# Substitutions in a nanobody against bacterial thioredoxin 2

The target is bacterial thioredoxin 2, a member of a family of small redox proteins.

Target sequence: MSTQTITSENFRDTIDKDGIVLLDFWADWCGPCKRFSPVYEQVSEEYPDHVFGKIDTEANQELAAGLQIQSIPTLMAFRDGILVYRDAGALPPRR

Starting nanobody sequence: DVQLQASGGGSVQAGGSLRLSCVASQNISDFMVMGWYRQVPGSQRERVALILFGIPLYAGSVEGRFTISRDNAKNSIYLQMNNLKPEDSAVYYCRALSSSGYWGQGTQVTVSS

Folding the sequences together gives this model.
């Protein structure tokens, strides 16, 4: 019912799970990330059937670079292993 | 300060549909989370549906029957409620959350068996 720490070691297995997997990319120096974190944690407790991951971009720099994370906070969502949302500032999905 | 105005409640027979609306007093693109909660008298408010950035999330009891949506041009979110059941009867509250949390006035939904 809480957030999970995601690293390069468990990233692939995490995003391949059935259902919805959310990933919050953050760093300690990021003020907006720290303001978002309690909201993300609250939602994770309310939706226990989904995976709410957190990725420390400072500790996982190669993973963040490979995913082209250029700003934080960034939120990604996978459904059944397919990336369905990527939101570095509340942009709606493209069609 | 943000005001949220919920509307669209009413009485329907089981199996029917309702559409709830929530209009915000400021630009809704500023909120990280918007969504709907509901409360039956004597119980705590329970989650129904949220939009987290652009991602809809649903309580298991309503998934497949309810659809949350967002219209930034109208500063509104909506909850389309289909195949309503008597257990969906409650006061429905709109919520918006960023650095501060805001609740709207409730709108009553009553589903007859």
């Amino acid at each position: 019912m809480s957030t999970q720490t995601i690293t390069s070691e468990n990233f692939r297995d995490t995003i391949d799970k059935d259902g919805i997997v959310l990933l919050d990319f953050w760093a300690d120096w990021c003020g907006p990330c720290k303001r978002f974190s309690p909201v993300y944690e609250q939602v994770s407790e309310e939706y226990p059937d989904h995976v709410f991951g957190k990725i420390d971009t400072e500790a996982n720099q190669e993973l963040a670079a490979g995913l082209q994370i250029q700003s934080i906070p960034t939120l990604m969502a996978f459904r059944d292993g397919i990336l369905v949302y990527r939101d570095a500032g509340a942009l709606p999905p493209r069609r | 300060d943000v005001q949220l105005q919920a509307s669209g409640g009413g009485s329907v027979q089981a199996g029917g549909s309702l559409r709830l609306s929530c209009v915000a007093s400021q630009n809704i693109s500023d909120f990280m989370v918007m969504g709907w909660y509901r409360q039956v008298p004597g119980s705590q408010r329970e989650r129904v549906a949220l939009i987290l950035f652009g991602i809809p999330l649903y309580a298991g009891s309503v998934e497949g029957r309810f659809t949350i949506s967002r219209d930034n041009a109208k500063n509104s979110i909506y909850l389309q409620m289909n195949n309503l059941k008597p257990e969906d009867s409650a006061v429905y509250y709109c919520r918006a959350l960023s650095s501060s949390g805001y609740w709207g006035q409730g709108t009553q939904v009553t589903v007859s068996s």

The site spans a target helix carrying Phe36, Val39, Val43 and Glu46, the adjoining loop residue Tyr47, and strands bearing Leu22, Leu75, Tyr85 and Asp87. The nanobody meets it mainly through CDR2, helped by CDR1, CDR3 and the framework. Numbering is sequential along each chain and follows no antibody scheme.

Every structure and binding effect here is a computational prediction, never a measurement. Each round alters the working design, the best sequence so far.

## Round 1: valine 33 to isoleucine, leucine 57 to methionine

The binder's Val33, in CDR1, grazes target Val39 and Val43, while its Leu57, in CDR2, rests against target Ile20, Leu22 and Tyr47. Once both substitutions are in, predicted affinity is much lower. No reliable pose emerges, so neither can be singled out, and both are dropped.

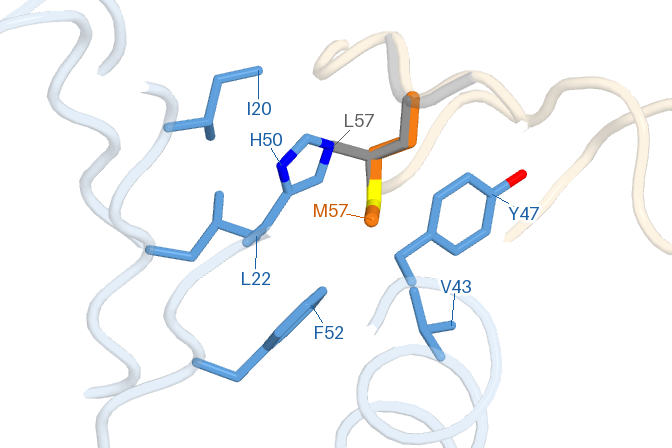
Leucine 57 to methionine, overlaid on the earlier pose near target Ile20, Leu22 and Tyr47, with the old side chain gray, the new one orange and target residues blue. These views use one predicted model apiece and draw its polar contacts as dashes; the discussion ignores those that don't recur across predictions.

## Round 2: leucine 50 to isoleucine, tyrosine 58 to proline

In CDR2, Leu50 lies against target Val43 and Tyr47, and Tyr58 brushes that same tyrosine. Modelled binding drops, and the pair is discarded.

Pro58 forms a backbone hydrogen bond to target Tyr47, but Ile50 only skims Val43. The pose shifts, costing binder Tyr37 its hydrogen bond to target Glu46 and binder Leu52 its packing on Tyr40 and Leu75. These losses probably outweigh the gain.

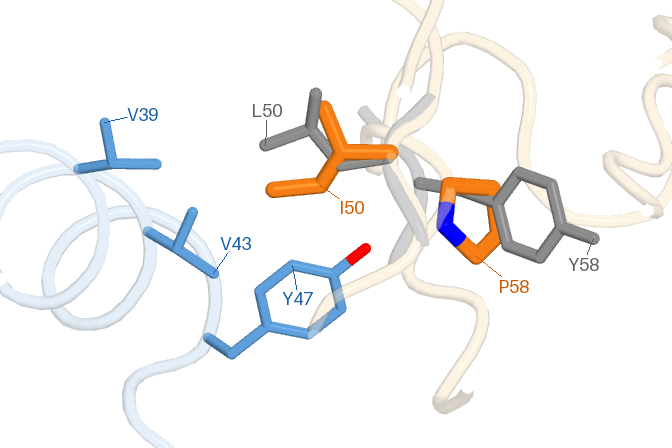
Leucine 50 to isoleucine and tyrosine 58 to proline near target Val43 and Tyr47, with the old binder overlaid on the new pose.

## Round 3: proline 56 to isoleucine, tyrosine 58 to isoleucine

The binder's Pro56 has no lasting target contact, and its Tyr58 only brushes target Tyr47. This variant is predicted to bind far worse than the working design and is set aside. Its pose is uncertain. Proline restricts the backbone, so removing it might loosen CDR2, though the partner substitution could also be responsible.

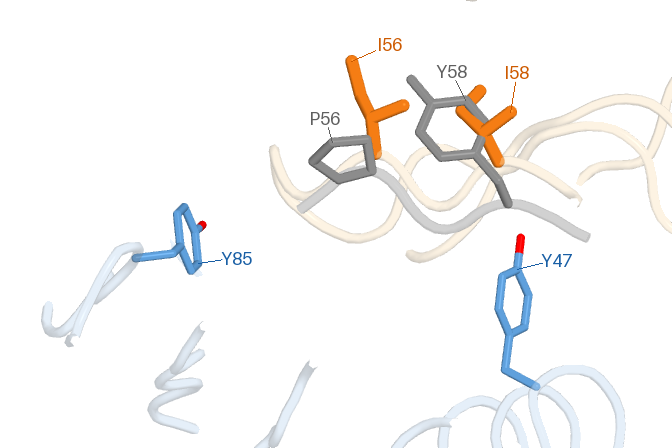
Proline 56 to isoleucine and tyrosine 58 to isoleucine, with target Tyr47 and Tyr85.

## Round 4: glycine 54 to threonine

The backbone of Gly54, in CDR2, hydrogen-bonds to target Tyr85. With threonine in place, the model appears to match the working design.

Thr54 makes only glancing contact with target Tyr85 and Asp87. The hydrogen bond disappears, as does binder Leu52's packing on target Phe36 and Tyr40. The contacts do not explain why this costs so little. Glycine stays.

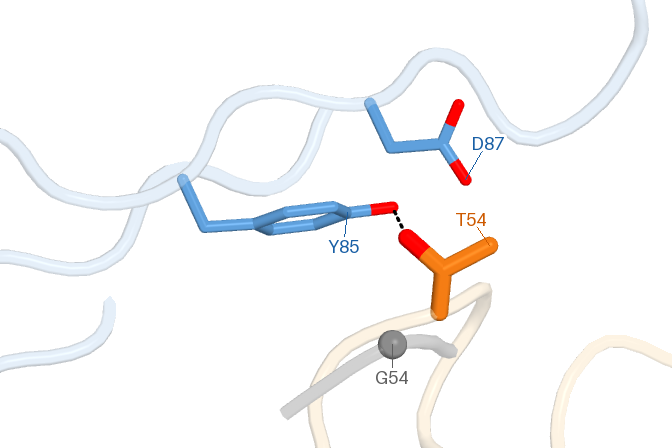
Glycine 54 to threonine beside target Tyr85 and Asp87.

## Round 5: leucine 97 to glutamate, serine 98 to valine

In CDR3, Leu97 sits against target Val39, which Ser98 touches lightly. The pair makes for a much weaker predicted binder, without a dependable pose, and is rejected. A charged carboxylate is plausibly a poor neighbor for valine, but the two effects cannot be separated here.

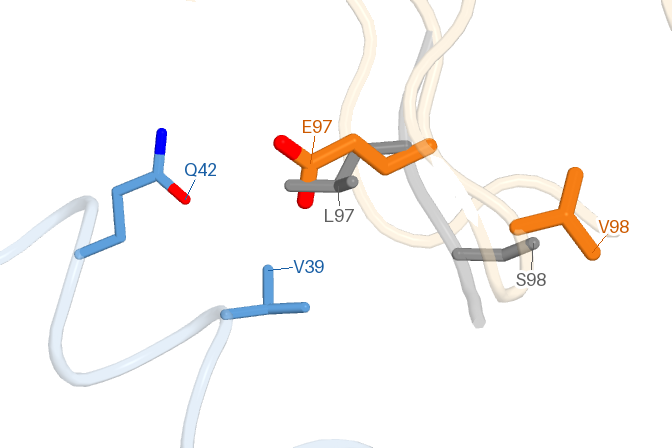
Leucine 97 to glutamate and serine 98 to valine, overlaid on the earlier pose near target Val39 and Gln42.

## Round 6: arginine 95 to serine, leucine 97 to arginine

The binder's Arg95 grazes target Gln42 and Glu46, while its Leu97 covers Val39. With both replaced, predicted affinity is about unchanged.

The nanobody adopts a different pose in which neither new residue holds a steady contact. Leucine's packing thus seems dispensable in that arrangement. Neither substitution is kept.

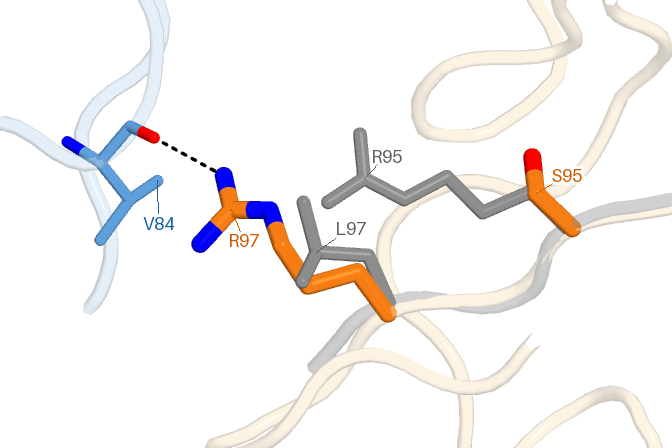
Leucine 97 to arginine and arginine 95 to serine with target Val84, the old binder overlaid on the new pose.

## Round 7: leucine 97 to glutamate

This time the binder's Leu97, the neighbor of target Val39, changes alone. Binding falls in the model, so leucine remains.

Glu97 ends up against target Tyr85 in a different pose. Both unpaired glutamate here and arginine in round 6 accompany a relocation, suggesting that leucine helps hold the original orientation. The fall is smaller than in round 5, so Val98 probably added to that loss.

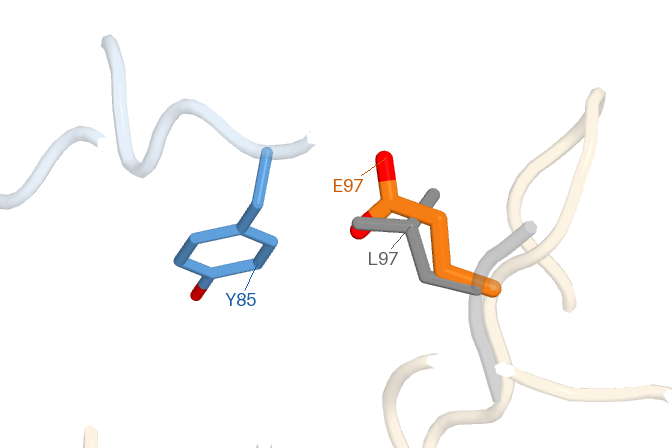
Leucine 97 to glutamate beside target Tyr85, with the old binder overlaid on the new pose.

## Round 8: phenylalanine 53 to serine, isoleucine 55 to tyrosine

In CDR2, Phe53 contacts target Phe36, Leu75 and Asp87, and Ile55 lies on target Leu22, Leu75, Ala77 and Tyr85. The variant is a better predicted binder and becomes the working design.

Ser53 hydrogen-bonds to target Asp87, while Tyr55 spreads over Ile20, Leu22, Ala77 and Tyr85. The pose shifts and some contacts go, including binder Tyr37's bond to target Glu46. A polar partner for the aspartate and a broad ring on the hydrophobic strands could each contribute.

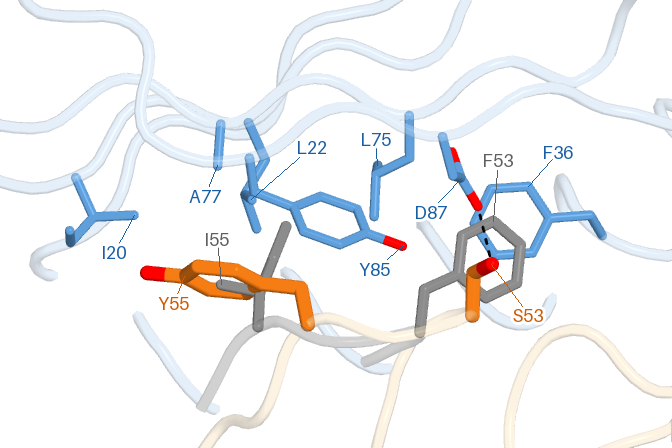
Isoleucine 55 to tyrosine and phenylalanine 53 to serine among target Ile20, Leu22, Tyr85 and Asp87.

## Round 9: valine 33 to isoleucine, glycine 54 to arginine

The binder's Val33 now packs against target Phe36 and Val39, and Gly54 keeps its backbone bond to target Tyr85. With these substitutions, the modelled nanobody falls far short of the working design, and both are dropped.

The pose shifts, yet those contacts survive and Arg54 adds packing on Tyr85, leaving the loss unexplained. Ile33 also featured in round 1's decline, but is never tested alone.

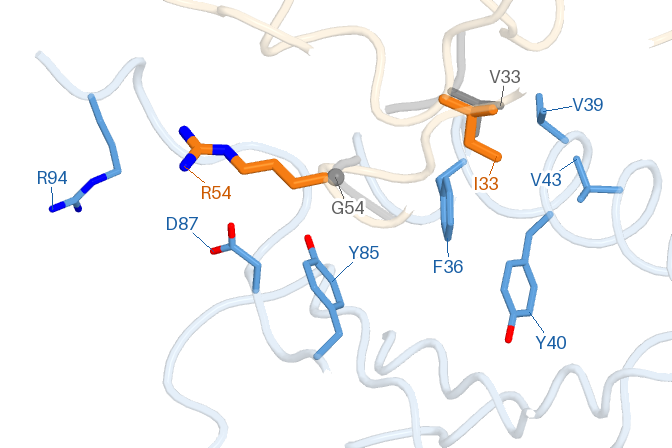
Valine 33 to isoleucine and glycine 54 to arginine near target Phe36, Val39 and Tyr85.

## Round 10: serine 99 to aspartate

Ser99, in CDR3, has no persistent contact with the target. Aspartate makes for an essentially unchanged binder in the prediction. It just reaches target Arg35, presumably too loosely for the opposite charges to matter, and is not adopted in this round.

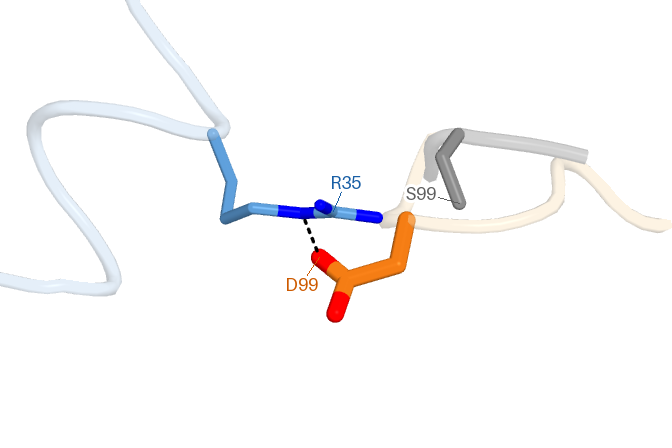
Serine 99 to aspartate near target Arg35, with the old binder overlaid on the new pose.

## Round 11: leucine 57 to glycine, tyrosine 58 to tryptophan

The binder's Leu57 leans on target Tyr47, with Tyr58 at the edge of contact. Once both are replaced, expected affinity is far lower, and the working design stands. No convincing pose is found. Glycine removes a hydrophobic side chain and frees the backbone, a plausible cause, although tryptophan's bulk may also matter.

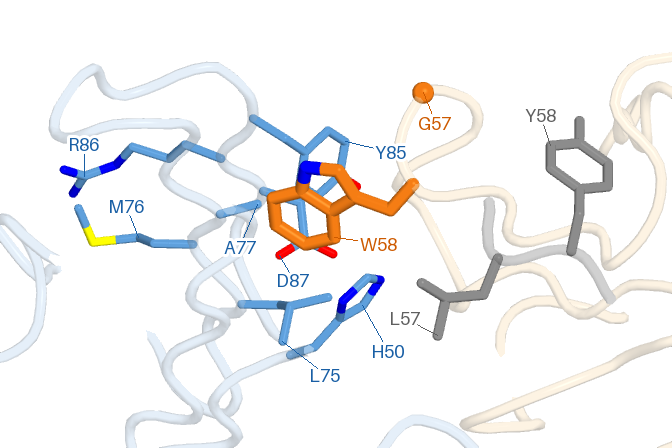
Tyrosine 58 to tryptophan and leucine 57 to glycine, overlaid on the earlier pose with target His50, Leu75 and Tyr85.

## Round 12: methionine 32 to phenylalanine, serine 53 to lysine

Met32, in CDR1, touches target Phe36 and Pro73, and binder Ser53 hydrogen-bonds to target Asp87. Modelled binding rises, and both substitutions are carried forward.

Phe32 settles against target Arg35 and Phe36. Lys53 runs along target Phe36 and Leu75, forms a salt bridge with Asp87 and hydrogen-bonds to the Pro73 backbone. Lysine seems well suited, offering a hydrocarbon stem and a charged tip, though the credit cannot be divided between the substitutions.

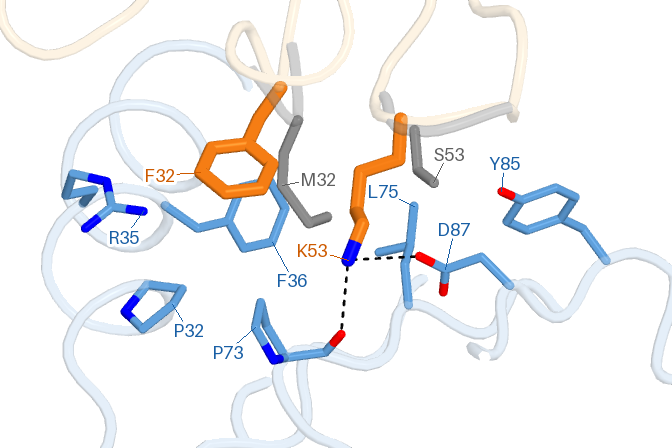
Serine 53 to lysine and methionine 32 to phenylalanine among target Arg35, Phe36, Pro73 and Asp87.

## Round 13: tyrosine 55 to alanine, leucine 57 to arginine

The binder's Tyr55 covers target Leu22, Ala77 and Tyr85. Its Leu57 contacts target Leu22 and Tyr47, with a backbone bond to the latter. The variant is computed to bind much worse, has no trustworthy pose and is discarded. Removing a ring while adding a charge probably leaves this hydrophobic patch poorly matched.

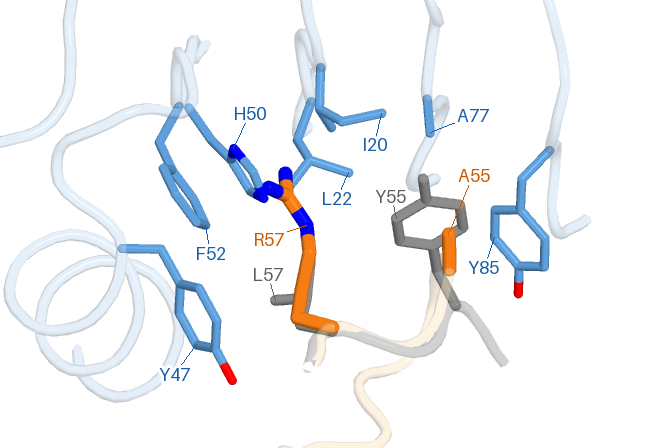
Leucine 57 to arginine and tyrosine 55 to alanine, overlaid on the earlier pose near target Leu22, Tyr47 and Tyr85.

## Round 14: leucine 50 to phenylalanine, serine 99 to aspartate

The binder's Leu50 rests on target Val43 and Tyr47, while its Ser99 has no stable partner. With both substitutions, the nanobody is predicted to outbind the working design, and replaces it.

Phe50 keeps leucine's contacts and adds target Glu46, whereas Asp99 merely skims target Pro38. Binder Leu57 also reaches target Phe52. Since aspartate alone was neutral in an earlier design, Phe50 is the likelier contributor.

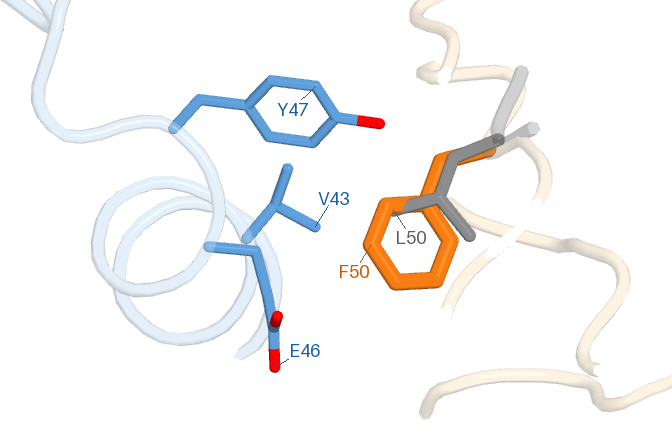
Leucine 50 to phenylalanine beside target Val43, Glu46 and Tyr47.

## Round 15: lysine 53 to phenylalanine

The binder's Lys53 lies along target Phe36, pairs with Asp87 and bonds to the Pro73 backbone. Restoring the original phenylalanine makes for a far weaker predicted binder, so lysine stays.

The ring packs against target Phe36, Pro73 and Leu75 but can make neither polar interaction. Binder Arg47 also loses a salt bridge to target Glu46. Together with rounds 8 and 12, this suggests that position 53 needs a polar partner for Asp87.

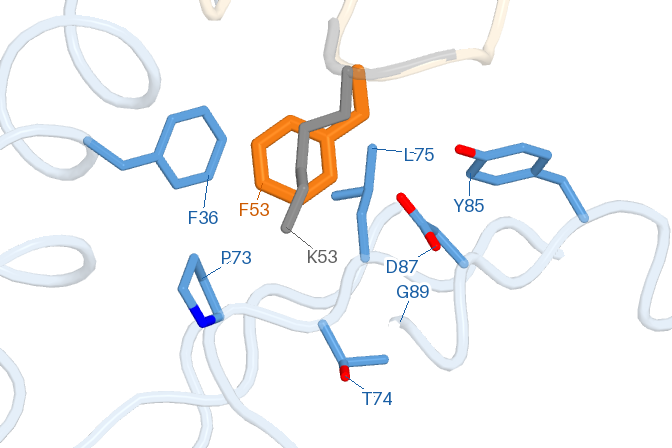
Lysine 53 to phenylalanine among target Phe36, Pro73, Leu75 and Asp87.

## Round 16: phenylalanine 32 to isoleucine, tyrosine 58 to serine

The binder's Phe32 spans target Pro32, Arg35, Phe36 and Pro73, and its Tyr58 now has a backbone bond to target Tyr47. With both changed, predicted affinity is much lower, and neither is retained.

Ile32 contacts target Phe36, Val39 and Leu91 instead, while Ser58 only grazes Tyr47. Binder Arg47 loses hydrogen bonds to target Glu46 and Tyr47. Either the missing rings or these lost bonds could account for the decline.

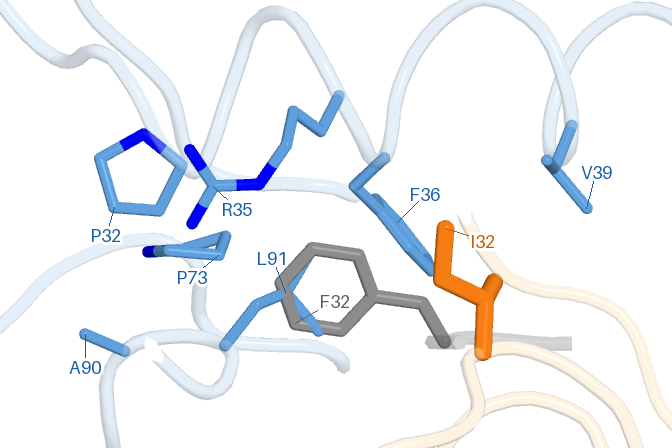
Phenylalanine 32 to isoleucine near target Arg35, Phe36, Val39 and Leu91.

## Round 17: lysine 53 to phenylalanine, tyrosine 55 to alanine

The binder's Lys53 pairs with target Asp87, and its Tyr55 covers target Ile20, Leu22, Ala77 and Tyr85. Computed binding drops steeply, with no credible pose, and the pair is rejected. Phe53 alone already caused a large decline. Ala55 may add to the disruption, since both variants carrying it lack a clear pose.

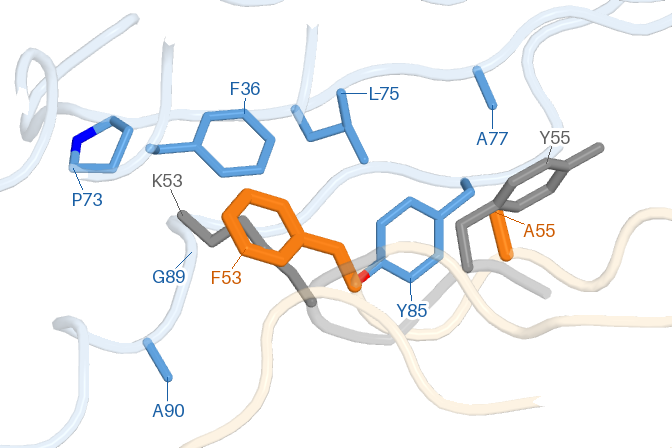
Lysine 53 to phenylalanine and tyrosine 55 to alanine, with target Phe36, Leu75, Ala77 and Tyr85.

## Round 18: phenylalanine 50 to serine

The binder's Phe50 lies against target Val43, Glu46 and Tyr47. The serine variant is predicted to bind better and becomes the working design.

Ser50 stays against target Tyr47 and hydrogen-bonds to it through both backbone and side chain. Binder Tyr37 regains its bond to target Glu46, although binder Arg47 loses its salt bridge there. Bulk is apparently unnecessary at position 50. Leucine, phenylalanine and serine all engage Tyr47, unlike round 2's isoleucine, and serine's hydrogen bonds may give it the edge.

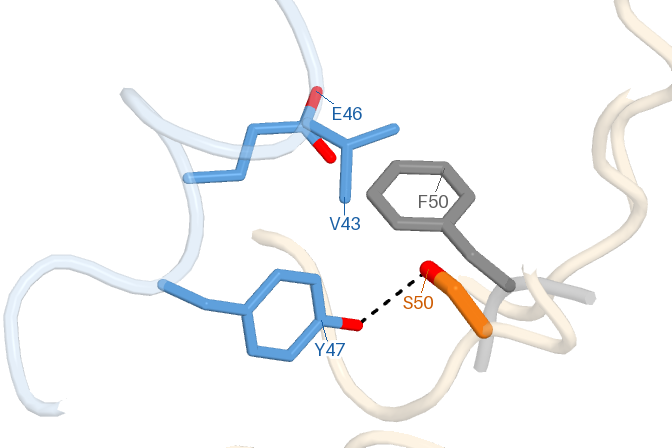
Phenylalanine 50 to serine beside target Val43, Glu46 and Tyr47.

## Round 19: tyrosine 58 to phenylalanine

The binder's Tyr58 is again only lightly in touch with target Tyr47. With phenylalanine in place, predicted binding appears to match the working design. Phe58 brushes target Tyr47 and His50, so the hydroxyl seems to contribute little. Tyrosine is kept.

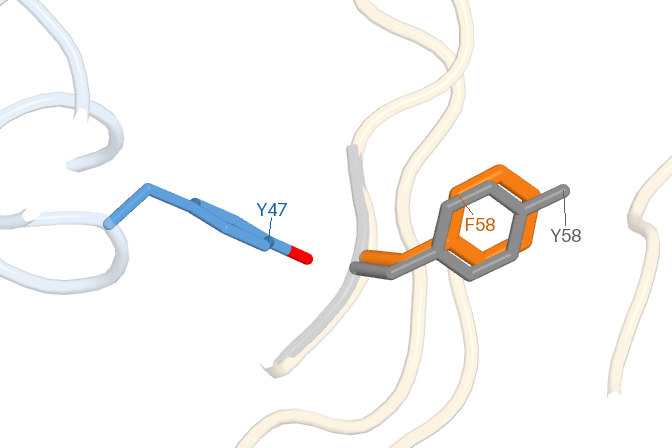
Tyrosine 58 to phenylalanine beside target Tyr47.

## The final design

The best design comes from round 18 and differs from the start by Phe32, Ser50, Lys53, Tyr55 and Asp99. It is predicted to bind far better than the starting nanobody, with a confidently modelled interface.

Final sequence: DVQLQASGGGSVQAGGSLRLSCVASQNISDFFVMGWYRQVPGSQRERVASILKGYPLYAGSVEGRFTISRDNAKNSIYLQMNNLKPEDSAVYYCRALSDSGYWGQGTQVTVSS

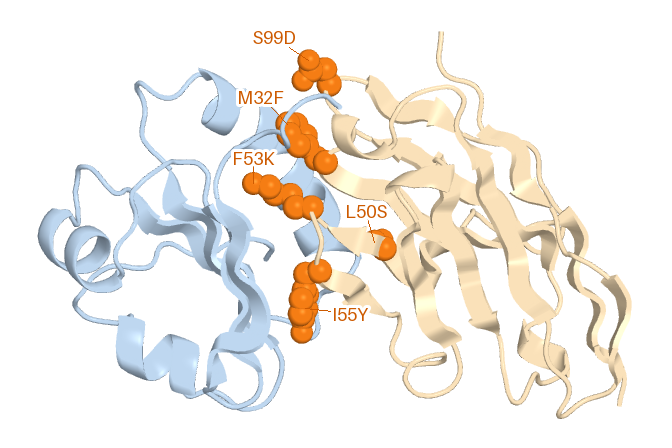
The final complex, with the target pale blue, the nanobody pale orange and the side chains that differ from the start as orange spheres.

## What this target wants from a binder

The predictions favor a CDR2 that combines hydrophobic coverage with well-placed polar groups. The clearest preference is for lysine at binder position 53, lying along target Phe36 and Leu75 and pairing with Asp87. At binder position 50, a small hydrogen-bonding serine suits target Tyr47.

Around these, the models favor tyrosine at binder position 55 over target Ile20, Leu22 and Tyr85, leucine at 57 against Leu22 and Tyr47, and phenylalanine at 32 against Arg35 and Phe36. All of these were tested only in paired substitutions, so their individual roles are less certain. Binder Val33, Leu52 and Leu97 complete the packing on the helix. From the framework, Tyr37 and Arg47 hydrogen-bond to target Glu46, and Glu63 pairs with target Arg79.

The predictions argue against phenylalanine at binder position 53 and glutamate at 97, and more tentatively against shrinking Tyr55 or replacing Val33, Pro56 or Leu57. Aspartate at 99 and the hydroxyl at 58 appear to matter little.